The target is a PadR family transcriptional regulator from Candidatus Edwardsbacteria.

Target sequence: MSPRSSDTERLHAPVGCDCHSRRIPRFVVPSLLLLLKVKPGYGYELMQRIDEMGLFNGPADPAAVYRTLRKLESNKLVQSAWDTQNKGPARRCYRITAAGQKSLKTWRSLIAERKKSLEQLLRMFDEG

Starting minibinder: GIRQTADNLMREFADEPHGIVIAQKYYARALAASGSEERQRQARELREVIRYIERELRRAAEAAQ

Computed backbone of the complex, before any changes:
Amino acid sequence: MSPRSSDTERLHAPVGCDCHSRRIPRFVVPSLLLLLKVKPGYGYELMQRIDEMGLFNGPADPAAVYRTLRKLESNKLVQSAWDTQNKGPARRCYRITAAGQKSLKTWRSLIAERKKSLEQLLRMFDEG
Amino acid sequence: GIRQTADNLMREFADEPHGIVIAQKYYARALAASGSEERQRQARELREVIRYIERELRRAAEAAQ
């Protein structure tokens, strides 16, 4: 009675999904895209903004967040440029692309489906 | 160890060394504030990693002058 793994893979999130969740909170990809839809930002600022969202158990590992940003950029969902106009060392500023905004819409649908499933499960706990 | 972790971070994030340092300092403070012994141990180890990276960044800046 082995379920085929390919059937469960059809529910995978869009490009940028990170299934290794020990150091990266679930849904960090849509969270980063949402923050960048609001405004562009530097990687270290995005770390702080992620923590302020209050959606995760404990702080996210910055190396994992930076790796996620680079994966998003390599898939053209975000882009970055050096900001050299201000004081101090040059900083890389990230912004969402049109493709990233489309991906975010897909993430919204996946999150909404997950929410429905979790609500159904909670109702079963309450009824049992 | 600490040196290996620092070297890996510096190599992987060579194009954003100051950004990764700032983010890792914030992370260390957040881990230490959690109250968990495991997270506090992680914070202490991370602070040693950060100190190593900052020393190497200073050496690199001095060599470039």

Every structure and outcome here is a computational prediction, and none comes from an experiment.

## Variant 1

Substituting Ala30 to Arg in the binder's second helix is predicted to be helpful. Alanine touches only the target's Pro59. Arginine keeps that contact and also reaches the target's Asp51, forming a salt bridge that likely explains the gain, even though the binder's Leu31 slips off Pro59. This becomes the working design.

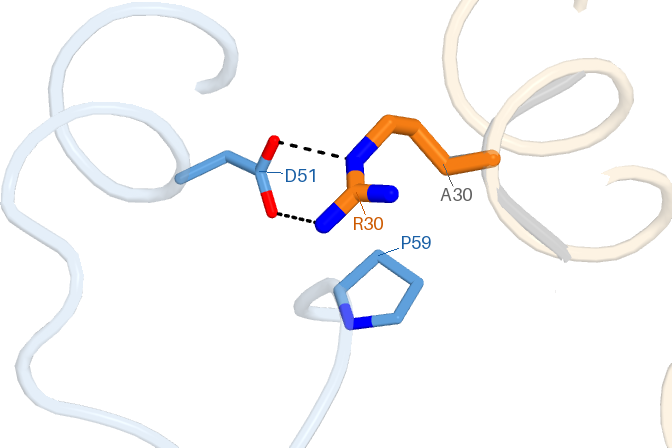
Ala30 to Arg beside target Asp51 and Pro59, with the old side chain gray, the new one orange and target residues blue. Each close-up shows one of several predicted models, with close polar atoms joined by dashes; only those that persist from model to model count as bonds in the text.

## Variant 2

Tyr26 to Gln, one turn earlier on that helix, is predicted to be harmful. The tyrosine lies against the target's Met47, Gln48 and Asp51 and hydrogen bonds to Asp51. Glutamine retains only the Gln48 contact, so being polar seems insufficient here. Tyr26 stays.

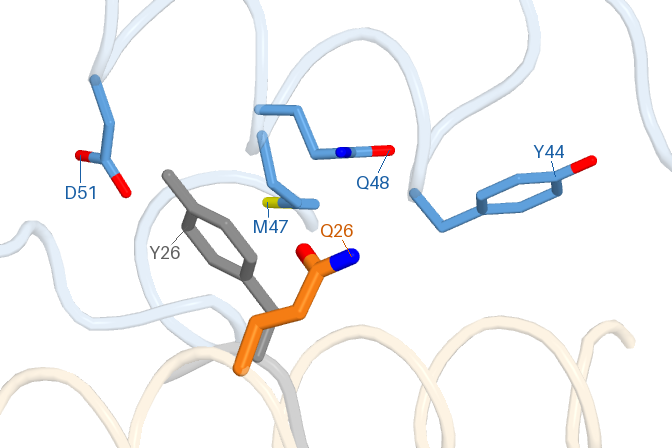
Tyr26 to Gln with target Tyr44, Met47, Gln48 and Asp51.

## Variant 3

For Tyr26 to Lys, the prediction is very harmful. Lysine could in principle pair with the target's Asp51, but it merely grazes Gln48. The binder also loses Gly19's backbone hydrogen bond to target Tyr66 and Ile22's contact with target Tyr44. A flexible, charged chain apparently cannot replace the ring.

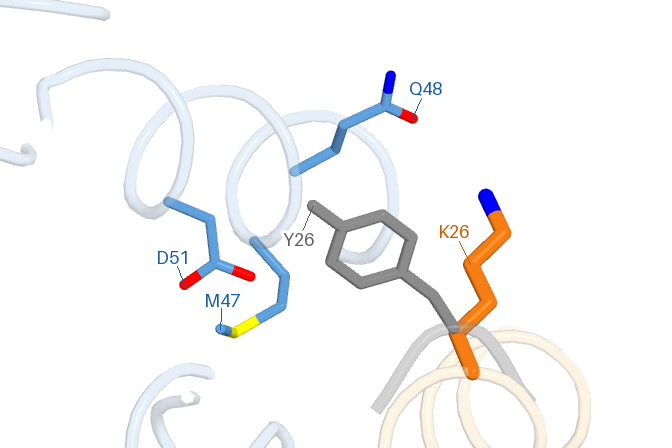
Tyr26 to Lys with target Met47, Gln48 and Asp51.

## Variant 4

Together, Glu12 to Trp, Asp15 to Glu and Tyr27 to Phe are predicted to be very harmful. In the working design, Glu12 (first helix) and Asp15 (the following loop) form salt bridges with the target's Arg67 and Arg92, respectively, while Tyr27 covers target Pro59 through Pro62. The variant cannot be placed reliably on the target, so there are no new contacts to interpret and no single substitution to blame.

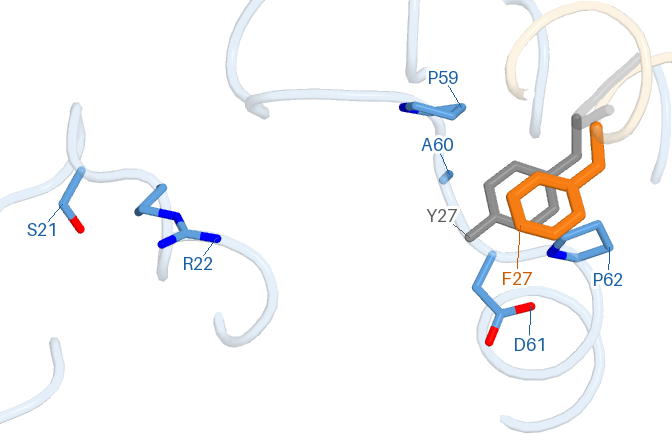
Tyr27 to Phe near target Pro59, Ala60, Asp61 and Pro62.

## Variant 5

The binder substitutions Leu9 to Phe, Ile53 to Tyr and Ala60 to Glu are predicted to be helpful as a set. On the first helix, leucine only brushes the target's Ala63, whereas the broader phenylalanine rests against Pro62, Ala63 and Tyr66. The binder's Phe13, Glu16 and Gln24 give up some contact with that same patch.

Positions 53 and 60, on the third helix, make no lasting target contact before or after. Phe9 is thus the plausible contributor, though it is not tested alone. All three enter the working design.

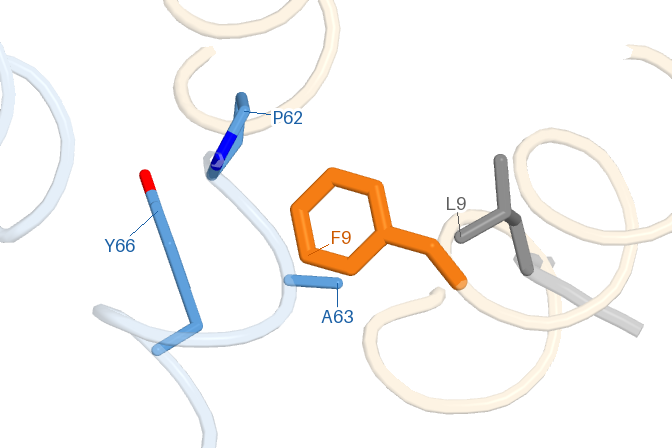
Leu9 to Phe with target Pro62, Ala63 and Tyr66.

## Variant 6

Combining Phe13 to Ile, Tyr27 to Phe and Leu31 to Ile is predicted to be very harmful. Beforehand, the loop residue Phe13 sits against the target's Tyr66, Arg67 and Arg70, and Tyr27 and Leu31 both touch target Pro59. Afterward, no trustworthy binding arrangement emerges. Tyr27 to Phe also appears in variant 4, which casts suspicion on removing the hydroxyl without proving it responsible.

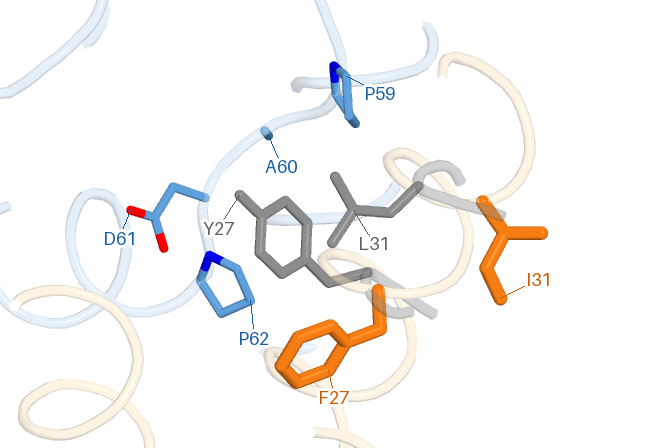
Tyr27 to Phe and Leu31 to Ile, overlaid on the earlier design's pose, with target Pro59 through Pro62.

## Variant 7

Glu12 to Pro, Asp15 to Ser and Arg39 to Val come out as very harmful in the prediction. Salt bridges to the target's Arg67 and Arg92 disappear, and Pro12 and Ser15 instead hydrogen bond to target Arg70. The binder's Phe13 also comes away from Arg67 and Arg70, and position 39 loses a marginal contact. Removing negative charge opposite these arginines is a likely cause, although proline could also disturb the first helix.

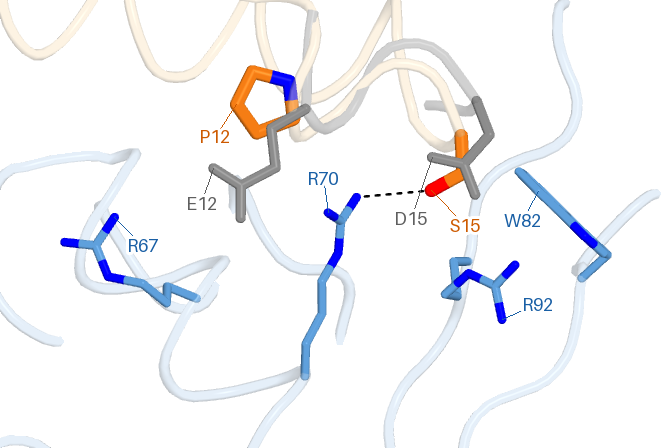
Asp15 to Ser and Glu12 to Pro with target Arg67, Arg70, Trp82 and Arg92.

## Variant 8

A variant with Phe9 to Met, His18 to Pro and Ile20 to Val is predicted to be very harmful. Methionine holds none of the ring's contacts with the target's Pro62, Ala63 and Tyr66. Pro18 keeps target Pro89 but loses Arg91, and Val20 still meets Tyr66. The missing ring could be responsible, as could a proline in the second helix, and the working design is unchanged.

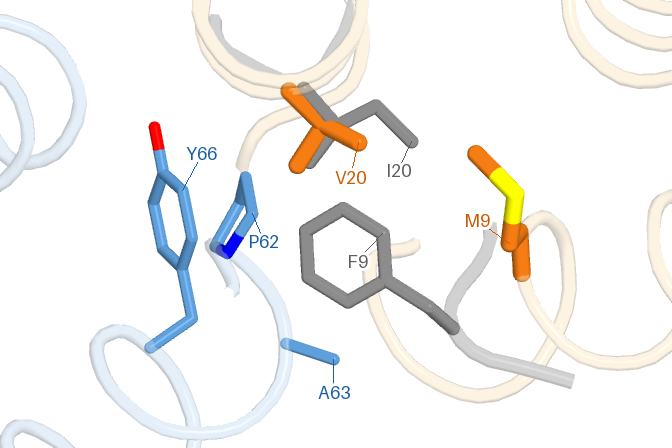
Phe9 to Met and Ile20 to Val with target Pro62, Ala63 and Tyr66.

## Variant 9

Thr5 to Tyr, early in the first helix, is predicted to be helpful. Threonine has no stable contact with the target. Tyrosine reaches across to lie on target Asp61 and Ala63, hydrogen bonding to Asp61 and to the backbone of Ala63.

Elsewhere, the binder's Asp15 gains contact with target Trp82 and Glu16 with Tyr66, while Ala23 eases off Pro62 and Tyr27 off Asp61. A long ring with a polar tip seems well matched to this site, and Tyr5 joins the working design.

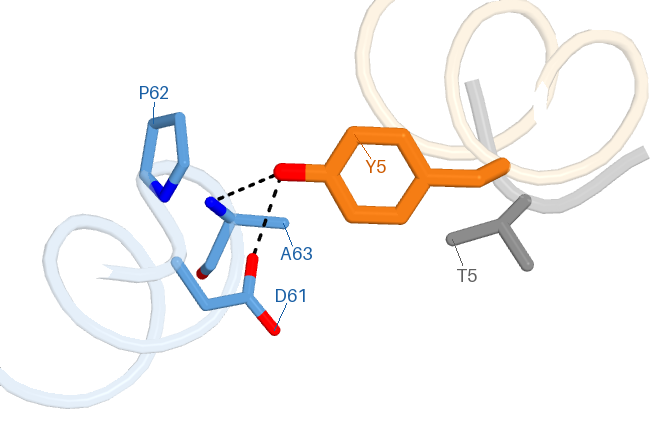
Thr5 to Tyr with target Asp61, Pro62 and Ala63.

## Variant 10

Changing the binder's Arg51 to Glu is predicted to be harmless, with no real gain. Neither residue engages the target from this spot on the third helix, which probably explains why a charge reversal matters so little. Arg51 is retained.

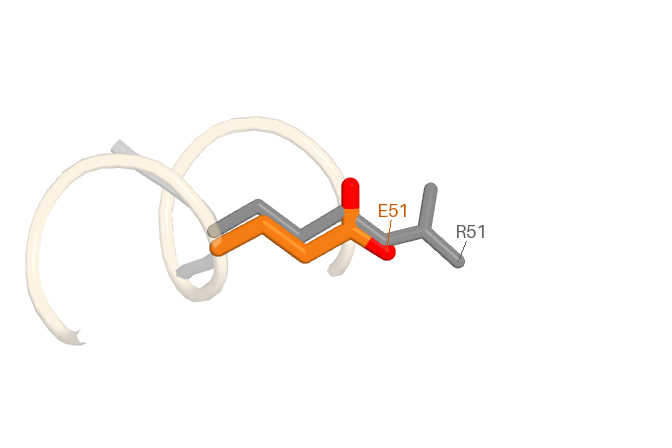
Arg51 to Glu, with no target residue close enough to draw.

## Variant 11

Ala23 to Val, Tyr26 to Ile and Arg39 to Glu are jointly predicted to be very harmful. Valine presses on the target's Tyr44, Met47, Pro62 and Tyr66, which alanine only skims. However, Ile26 keeps just Gln48, losing Met47 and Asp51, and Gly19's hydrogen bond to target Tyr66 goes too. Position 39 again gives up only a faint contact. Losing Tyr26 fits the earlier results, but crowding at position 23 may contribute.

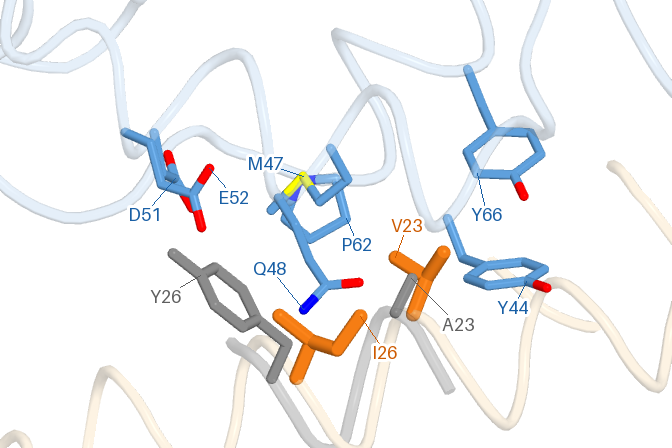
Ala23 to Val and Tyr26 to Ile near target Tyr44, Met47, Gln48, Asp51, Pro62 and Tyr66.

## Variant 12

On its own, Tyr26 to Ala is predicted to be very harmful. Alanine scarcely reaches the target's Met47 and leaves Gln48 and Asp51 behind. The binder's Ala23 picks up contact with Met47 and Tyr66, evidently too little to compensate. Every replacement tried at position 26 lacks both the ring and its hydrogen bond, so their contributions cannot be separated.

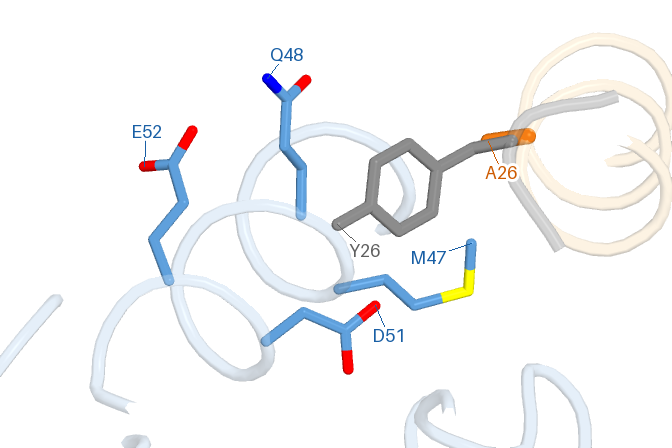
Tyr26 to Ala with target Met47, Gln48, Asp51 and Glu52.

## Variant 13

Trimming the binder's Arg44 to Ala is predicted to be harmless, leaving things about level. This third-helix position has no persistent target contact with either side chain, so the interface has little to lose. The working design keeps Arg44.

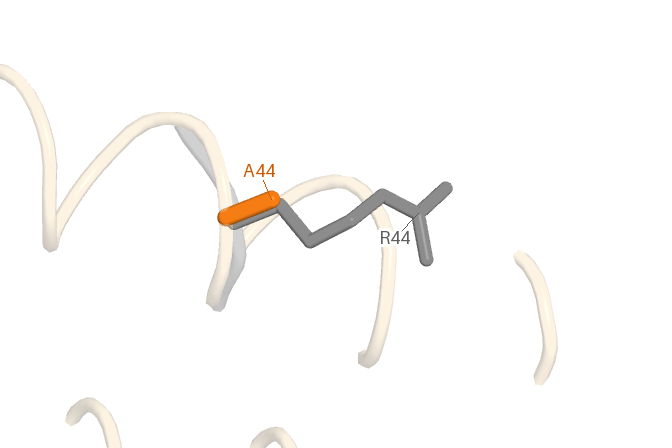
Arg44 to Ala, with no target residue within drawing range.

## Variant 14

Ala23 to Met, in the second helix, is predicted to be very harmful. Methionine turns alanine's light touches into fuller contact with the target's Tyr44, Met47, Pro62 and Tyr66, and adds Gly43. Yet Gly19 loses its backbone hydrogen bond to Tyr66, as it does in the Val23 variant, and Asp15 leaves target Trp82. A new hydrogen bond from Glu16 to Tyr66 does not rescue it. The extra bulk may prop the helix away from the target.

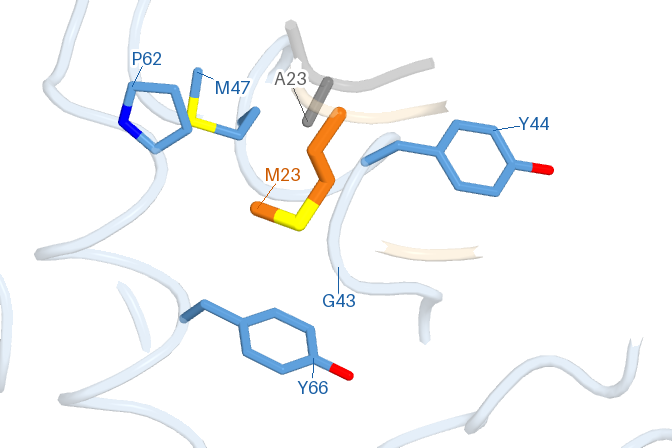
Ala23 to Met with target Gly43, Tyr44, Met47, Pro62 and Tyr66.

## Variant 15

With His18 to Tyr, the predicted effect is harmless and essentially neutral. Either ring rests on the target's Pro89 from the start of the second helix, so the exchange seems to add nothing. His18 stays for now.

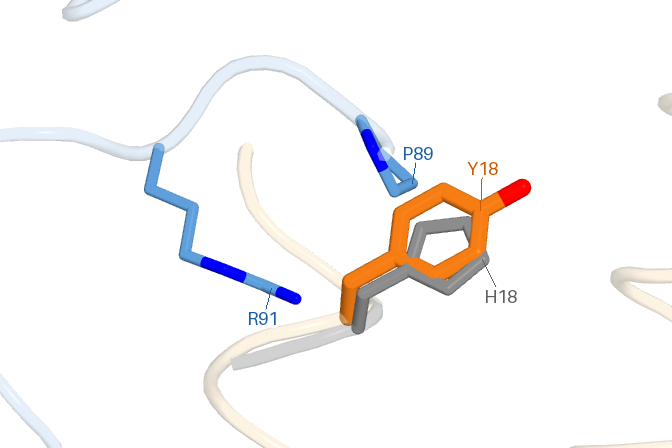
His18 to Tyr with target Pro89 and Arg91.

## Variant 16

Taken together, His18 to Tyr, Ile20 to Val and Gln24 to Leu are predicted to be helpful. Tyr18 keeps the contact with target Pro89, Val20 touches target Tyr66 more lightly than isoleucine does, and position 24 has no consistent target contact either way.

These contacts do not explain the gain. Since Tyr18 alone is neutral, the benefit presumably involves the other substitutions or the combination. All three are carried into the working design.

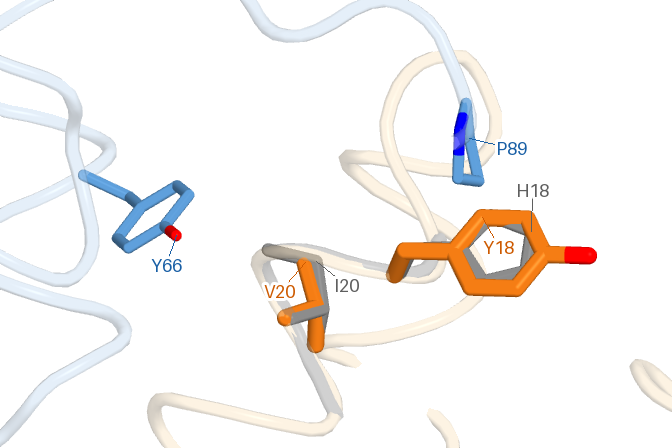
His18 to Tyr and Ile20 to Val with target Tyr66 and Pro89.

## Variant 17

Replacing Tyr5 with Ile is predicted to be harmful. The packing and hydrogen bonds with the target's Asp61 and Ala63 vanish, and Asp15 loses target Trp82. Like the original threonine, isoleucine is short and branched and appears unable to span the gap. Tyr5 remains.

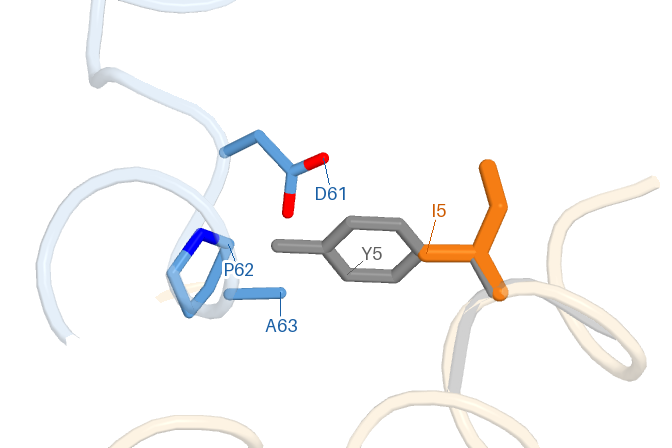
Tyr5 to Ile with target Asp61, Pro62 and Ala63.

## Variant 18

The combination of Tyr5 to Asn, Asp15 to Pro and Leu31 to Val is predicted to be very harmful. Asparagine, although polar, keeps none of tyrosine's contacts. Proline gives up the salt bridges to target Arg70 and Arg92 and only grazes Trp82, while position 31 stays in faint contact with target Pro59. The binder's Glu12 takes over from Glu16 in pairing with Arg70. The losses at positions 5 and 15 could each contribute.

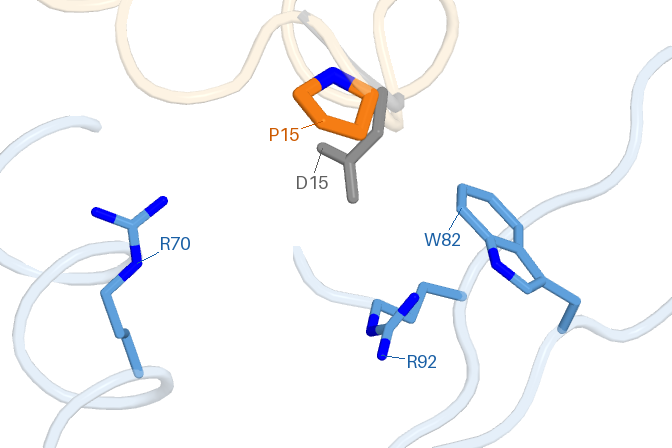
Asp15 to Pro with target Arg70, Trp82 and Arg92.

## What the predictions favor

The best design is variant 16, which has a confidently modelled interface and is predicted to bind far better than the start.

Final sequence: GIRQYADNFMREFADEPYGVVIALKYYARRLAASGSEERQRQARELREVIRYYERELRREAEAAQ

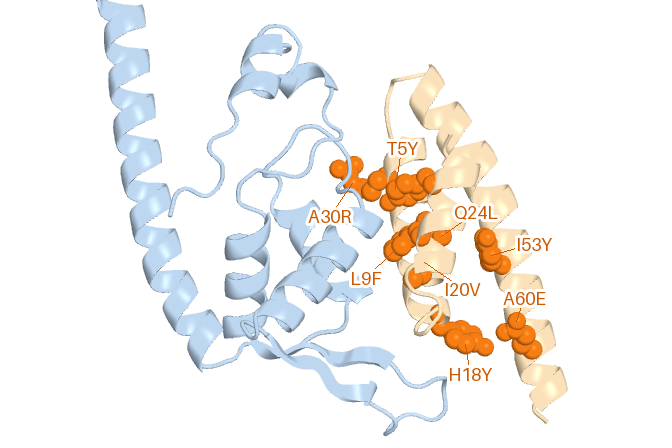
The final complex, with the target pale blue, the binder pale orange and side chains that differ from the start as orange spheres.

The predictions favor aromatic rings across the binder's face. Single substitutions support Tyr5 at the target's Asp61 and Ala63, and Tyr26 at its Met47, Gln48 and Asp51. Phe9 and Phe13 around target Tyr66, and Tyr27 over target Pro59 and Pro62, also look valuable, though they are only changed in combinations.

Charge should complement the target, with Arg30 opposite Asp51 and, on less direct evidence, Glu12, Asp15 and Glu16 facing Arg67, Arg70 and Arg92. Small residues appear to suit the center, where Gly19 hydrogen bonds to target Tyr66 and Ala23 sits against target Tyr44. Binder position 18 accepts histidine or tyrosine, and positions 44 and 51 tolerate the changes tried.

The predictions argue against giving up either key tyrosine, stripping the acidic cluster, or enlarging Ala23 simply to gain contact.